# Side-chain swaps in a minibinder against a DUF2283 protein

A proline, set in a loop among methionines and a phenylalanine, marked the binding site on the target, a DUF2283 domain-containing protein from Oscillatoriales. Beside this loop lay a strand and a short helix.

Target sequence: MKIFIKFNSEGKIISISKLRFMPEGMEHPYGILEENEDVIEVPLTEELMQIETVELHDTYQIDIETKQLVKKT

Starting 93-residue minibinder: NKEDEQYEGVKGEFYVIRVYLVDKNGKREFIKELLYRKEDISLEEIFEIVPKIIKKVKKKVKKEGLENINALIKVYYFDGKFKELNEFLQRVN

The two are predicted to dock like this:
């Protein structure tokens, strides 16, 4: 399973995708991004596996400097 | 899942796409289901349909004046039993 997160230039999460299957050669599930958008693949950890997708969306953000998933302050 | 009850005894292989609204409290509302025979659609085509579903959901949410709403889209494979393949969550207002 792969987890992808699309976020804006402020680090706000726009979309989360949890994918067991992807077409071969596809780098991420979002197609063409808008200028202020970016995407990361988040490493799957035991901690992340226990978090519901809505909770990830509502309580986490992306640190723009590190491009890492972090809890909101 | 309530949606699974209609599939008891159903034969064949299908991709099943389920669309929900999710409010800020995490409460789900089932919106609709799209059913495709396995031989009629590819996974690539399903990935093309998902953004179109999101666009339609955005119009619905705006028209109804709903706020703090996410679209949850789940993709399953059915062959007598539901197997979850993919999940997409996106803010729609």
């Amino acid at each position: 399973m792969k987890i992808f997160i699309k976020f804006n230039s402020e680090g706000k999460i726009i979309s989360i995708s949890k994918l067991r299957f992807m077409p071969e050669g596809m780098e991420h599930p979002y197609g063409i991004l808008e200028e202020n958008e970016d995407v990361i693949e988040v490493p799957l950890t035991e901690e992340l596996m226990q978090i519901e997708t809505v909770e990830l969306h509502d309580t986490y953000q992306i640190d723009i400097e590190t491009k890492q998933l972090v809890k909101k302050t | 899942n309530k949606e699974d009850e209609q599939y008891e005894g159903v034969k064949g292989e299908f991709y099943v796409i389920r669309v929900y609204l999710v409010d800020k409290n995490g409460k789900r509302e089932f919106i609709k289901e799209l059913l495709y025979r396995k031989e009629d659609i590819s996974l690539e085509e399903i990935f093309e349909i998902v953004p179109k579903i999101i666009k339609k959901v955005k119009k619905k949410v705006k028209k109804e004046g709903l706020e703090n709403i996410n679209a949850l889209i789940k993709v399953y494979y059915f062959d007598g039993k539901f197997k979850e393949l993919n999940e997409f969550l996106q803010r729609v207002n």

Every structure and effect on binding described here came from computation, not experiment. Each round made one swap in the binder and compared it with the baseline, the best design up to that point.

## Helix 2 and strand 4 along the target's loop and strand

Round 1 tested p.Phe47Leu in binder helix 2, where the ring had rested against target Leu19, Met22, Pro23, Met26 and Pro29. The variant underperformed in silico. Leucine reached only Pro23 and Met26, suggesting that it was too small to cover this hydrophobic patch.

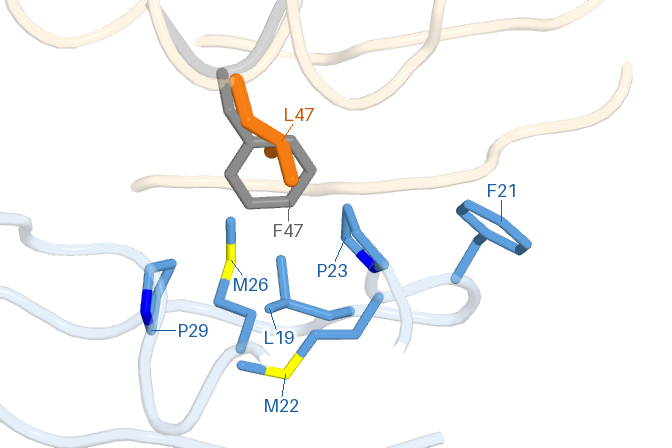
The p.Phe47Leu swap, with the old side chain gray, the new one orange, and target Leu19, Phe21, Met22, Pro23, Met26 and Pro29 blue. Only one of the repeated predictions is pictured each time, with dashes for its possible hydrogen bonds; only those that persist from model to model count as bonds in the text.

In round 2, p.Glu87Phe replaced a strand 4 glutamate that hydrogen-bonded to target Thr53 and paired backbone to backbone with target Lys18. A much weaker binder was expected. No reliable model of the complex emerged, but a bulky ring unable to make the Thr53 bond plausibly suited this spot poorly.

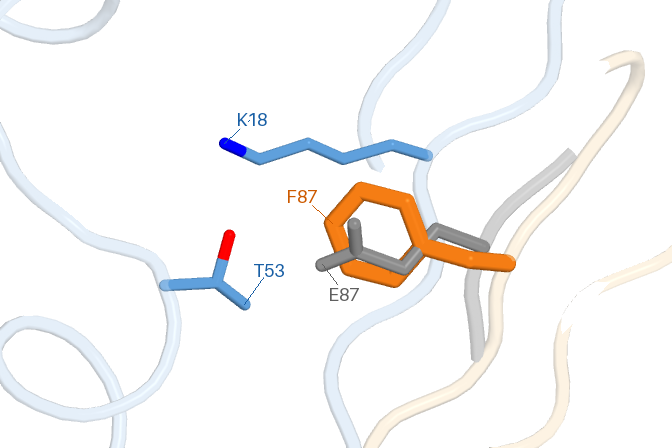
The p.Glu87Phe swap beside target Lys18 and Thr53.

Round 3 introduced p.Asn86Lys next door, where asparagine touched target Leu19 and hydrogen-bonded to the backbone of target Arg20 and Phe21. This design underperformed by a wide margin in silico and could not be placed with confidence. A long, charged lysine probably could not reproduce the bonds of the compact amide.

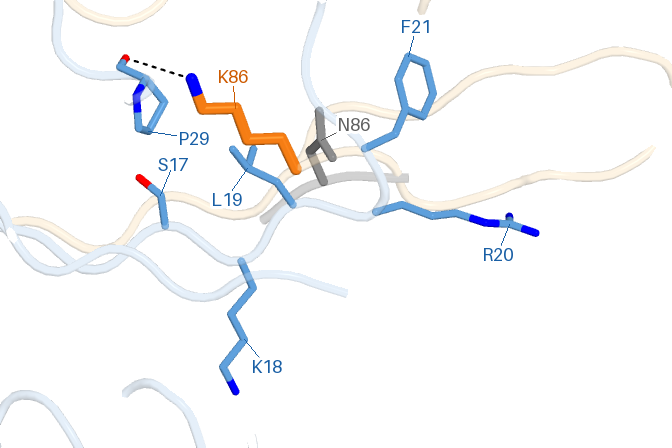
The p.Asn86Lys swap near target Leu19, Arg20 and Phe21.

Round 4 made p.Pro51Ile at a helix 2 position without steady target contact. It outperformed the baseline in silico and was carried forward. Isoleucine grazed target Pro29, Tyr30 and Gly31, while binder Gln90 gained a hydrogen bond to target Ser15 and binder Val22 loosened from target Val54. Removing a proline may have steadied the helix, and the added hydrophobic surface may also have helped.

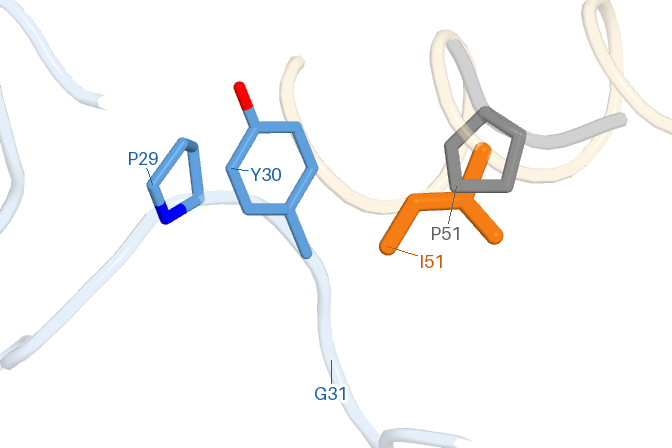
The p.Pro51Ile swap with target Pro29, Tyr30 and Gly31.

In round 5, p.Glu87Val altered the partner of target Lys18 and Thr53. The result was expected to be a weaker binder. Valine kept the backbone bond to Lys18 but lost the bond to Thr53, and binder Arg91 left target His57. Its preference for strands may have preserved the pairing without making up for the missing polar group.

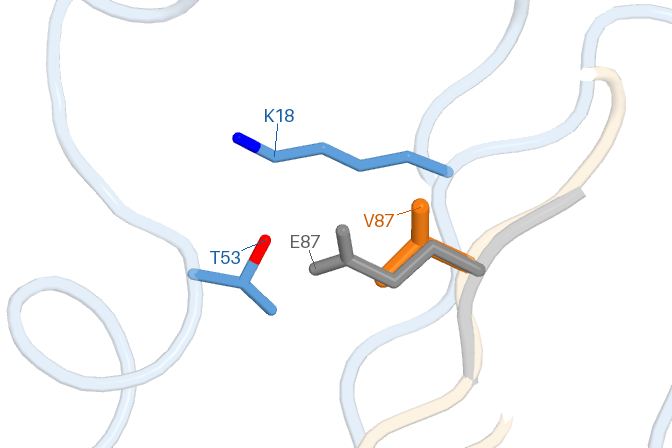
Target Lys18 and Thr53 at the p.Glu87Val swap.

Round 6 reversed the charge of the same Thr53-bonded glutamate with p.Glu87Lys. In silico, the variant underperformed severely, and its placement on the target was uncertain. One likely reason was that lysine's charged amine cannot accept a hydrogen bond from threonine.

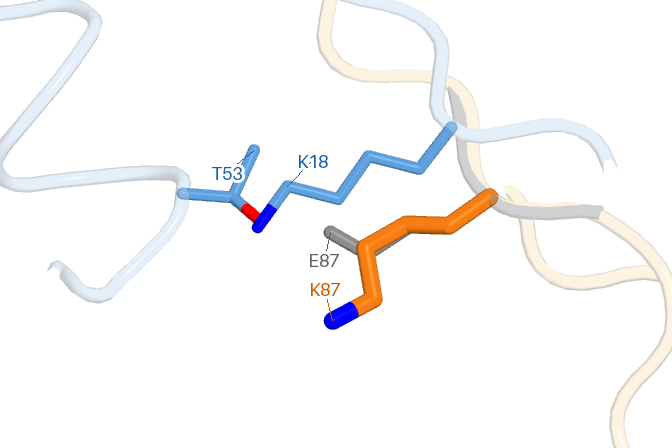
The p.Glu87Lys swap facing target Lys18 and Thr53.

Round 7, p.Phe47Tyr, added a hydroxyl to the ring nestled among the target loop's methionines and prolines. This was expected to be a far weaker binder. No dependable contacts could be read, though the patch may have had neither room nor a bonding partner for the hydroxyl.

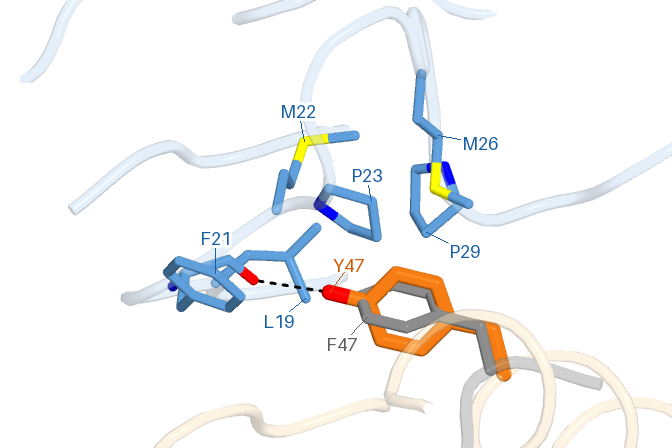
The p.Phe47Tyr swap among target Leu19, Met22, Pro23, Met26 and Pro29.

## The binder's periphery and the middle of strand 4

Round 8 placed p.Lys60Glu farther along helix 2, where lysine had no consistent target partner. The design matched the baseline in silico and was not kept. Glutamate found no partner either, which probably explained why the charge mattered little.

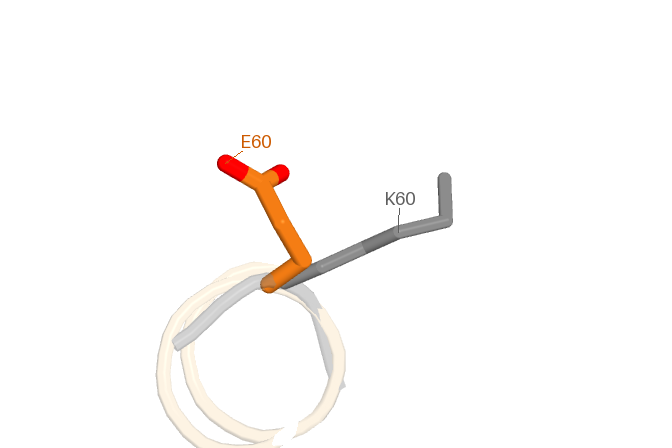
The p.Lys60Glu swap, with no target residue near enough to be drawn.

In round 9, p.Phe88Ala removed a strand 4 ring that lay against target Ser17 and Leu19. It underperformed in silico. Alanine only brushed target Ile16 and Ser17, so reduced packing or its weaker preference for strands could have been responsible.

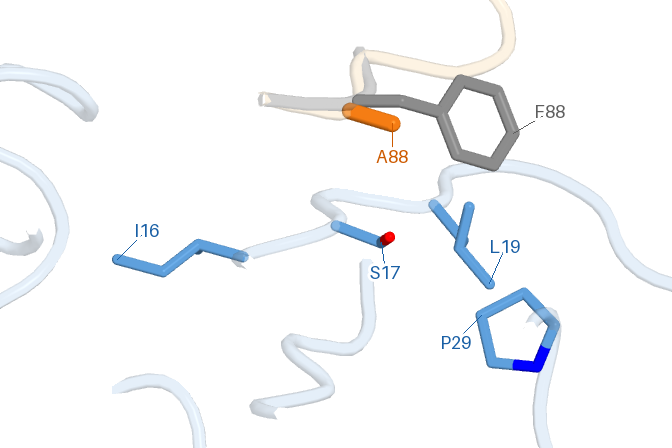
The p.Phe88Ala swap with target Ile16, Ser17, Leu19 and Pro29.

Round 10 used p.Glu87Asp to shorten the side chain that reached target Thr53. Despite the conserved charge, a much weaker binder was expected, and no trustworthy bound arrangement was found. Charge alone appeared insufficient: aspartate may have fallen short of Thr53, and it also fits strands poorly.

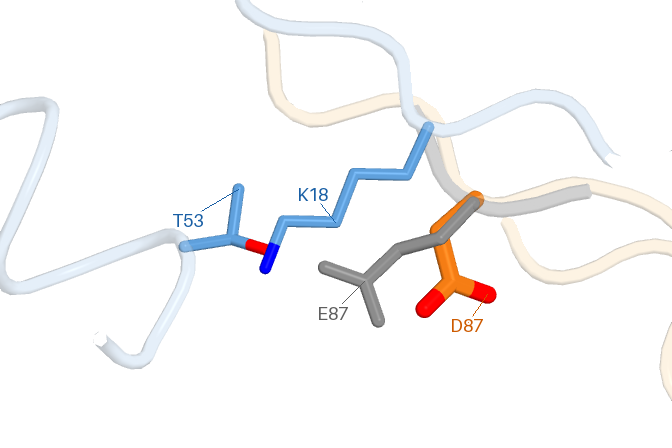
The p.Glu87Asp swap alongside target Lys18 and Thr53.

Round 11 tried p.Val22Leu in strand 1, where valine by then only skimmed target Val54. Predicted binding was essentially unchanged, and valine stayed. Leucine's contact with Val54 was equally faint, so the extra carbon apparently added nothing useful.

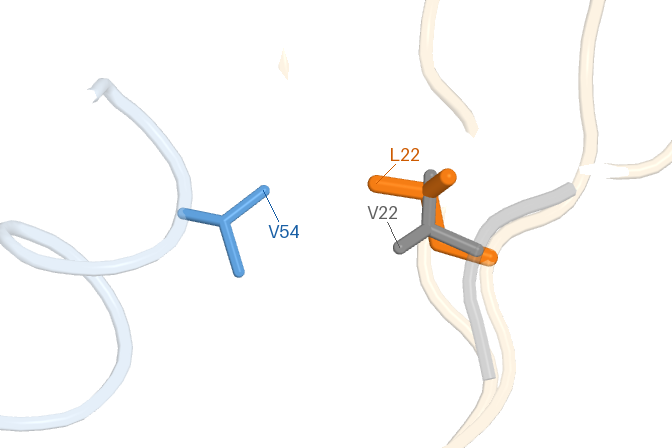
The p.Val22Leu swap opposite target Val54.

In round 12, p.Leu89Trp enlarged a strand 4 residue that touched target Thr53, Val54 and His57 and bonded through its backbone to target Ser15 and Ile16. The variant ran level with the baseline in silico and was set aside. Tryptophan kept both bonds and added packing against Ser15 and Ile16 but lost Val54, while binder Arg91 shifted from target His57 toward target Lys12 and Ile14. These gains and losses may have cancelled.

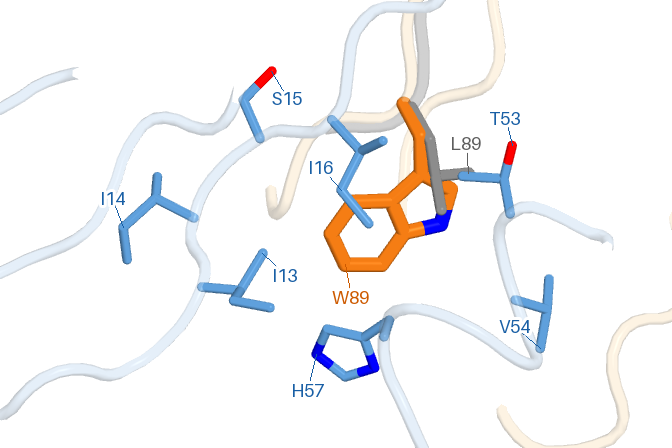
The p.Leu89Trp swap amid target Ser15, Ile16, Thr53, Val54 and His57.

## Helix 2 around target Pro23

Round 13 applied p.Phe47Met to the ring spanning the target patch from Leu19 to Pro29. The swap underperformed in silico. Methionine retained target Leu19, Pro23 and Met26 but missed Met22 and Pro29. Together with leucine and tyrosine, this suggested that the patch preferred a broad, wholly nonpolar ring.

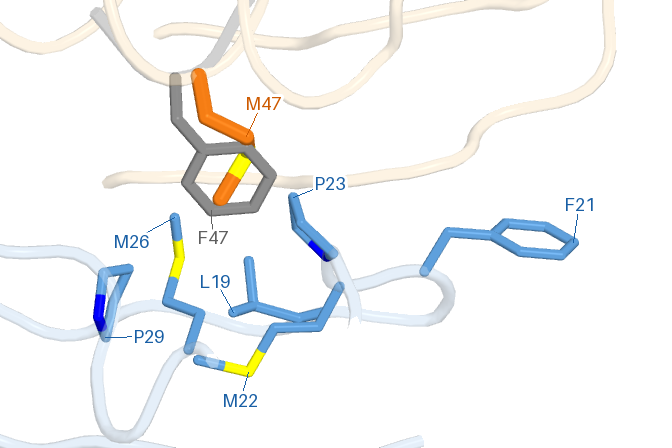
The p.Phe47Met swap with target Leu19, Met22, Pro23, Met26 and Pro29.

In round 14, p.Glu44Trp replaced a glutamate one helical turn away that leaned on target Pro23. The design was expected to be a stronger binder and became the baseline. Tryptophan held Pro23 and extended to target Met26. Either the wider contact or the removal of a charge from this nonpolar surface could have accounted for the gain.

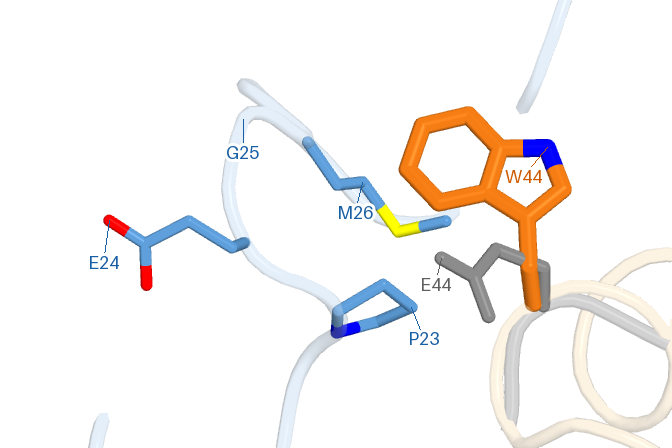
The p.Glu44Trp swap beside target Pro23, Glu24, Gly25 and Met26.

## The target's strand, helix and loop rim

Round 15 examined p.Phe88Val at the ring covering target Ser17 and Leu19. It performed about as well as the baseline in silico, and phenylalanine was retained. Valine made only glancing contact with target Ser15, Ile16 and Ser17, so contacts did not explain why it was tolerated when alanine was not. A liking for strands, shared with phenylalanine, was one possibility.

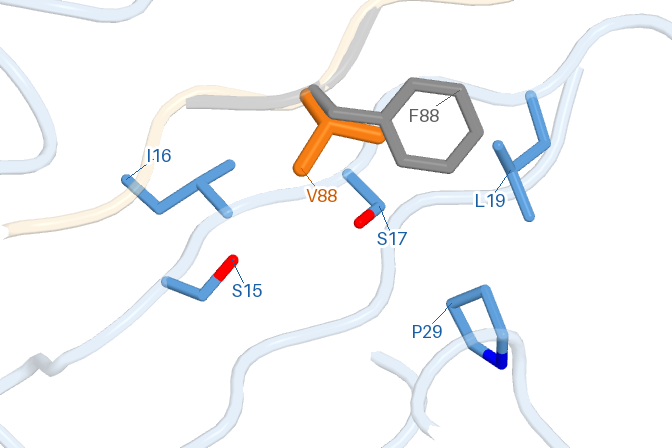
The p.Phe88Val swap near target Ser15, Ile16, Ser17 and Leu19.

In round 16, p.Leu89Ser put a small polar residue where leucine had met target Thr53, Val54 and His57. It greatly outperformed the baseline in silico and was adopted. Serine lost the backbone bond to target Ser15, kept the one to target Ile16, and formed hydrogen bonds with Thr53 and His57. Binder Val22 settled against target Val54, binder Asn70 met target His57, and binder Arg28 formed a salt bridge with target Glu52. Unlike leucine or tryptophan, serine probably satisfied the target helix's polar groups while letting the binder's sheet draw closer.

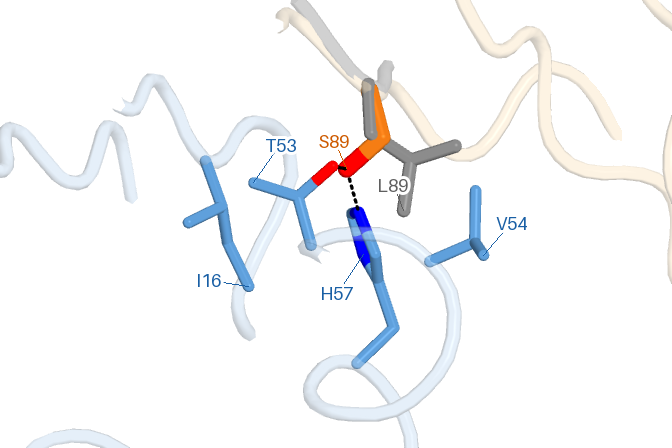
The p.Leu89Ser swap with target Ile16, Thr53, Val54 and His57.

Round 17 tested p.Trp44Leu, where tryptophan now covered target Pro23, Gly25 and Met26. Comparable binding was expected, and the baseline stood. Leucine touched only Pro23, as glutamate had, implying that the earlier gain owed more to replacing a charge with a hydrophobic group than to tryptophan's reach.

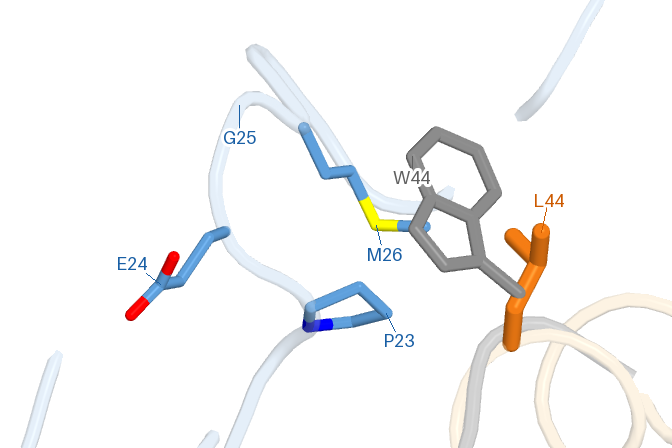
The p.Trp44Leu swap beside target Pro23, Glu24, Gly25 and Met26.

## The whole interface

The best design came from round 16 and combined p.Glu44Trp, p.Pro51Ile and p.Leu89Ser. It far outperformed the starting design in silico, and its interface was modelled with confidence.

Final sequence: NKEDEQYEGVKGEFYVIRVYLVDKNGKREFIKELLYRKEDISLWEIFEIVIKIIKKVKKKVKKEGLENINALIKVYYFDGKFKELNEFSQRVN

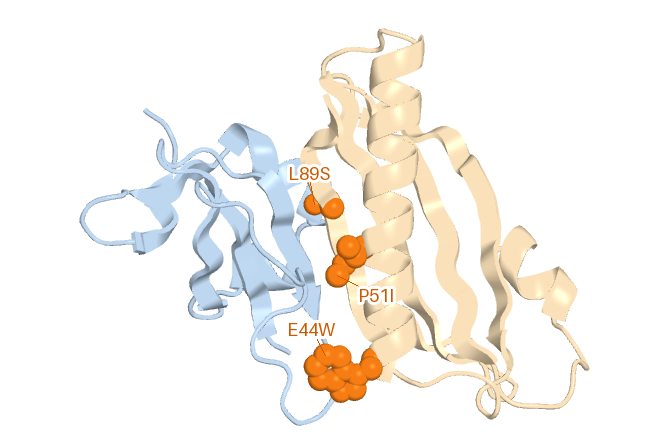
The final complex, with the target pale blue, the binder pale orange and the side chains that differ from the start as orange spheres.

Overall, the predictions favored a binder strand paired with the target backbone at Ile14, Ile16, Lys18 and Arg20. Along it, they favored specific polar side chains: Asn86 for the target loop's backbone, Glu87 for target Thr53, and a small Ser89 for target Thr53 and His57. Binder position 88 accepted phenylalanine or valine. Against the target loop, they favored a hydrophobic helix face, with Phe47 at its center beside the untested Leu43, tryptophan or leucine at 44, and isoleucine rather than proline at 51. The choices to avoid, by these predictions, were a nonaromatic or hydroxyl-bearing side chain at 47, lysine at 86, alanine at 88, and every tested replacement of Glu87, even aspartate.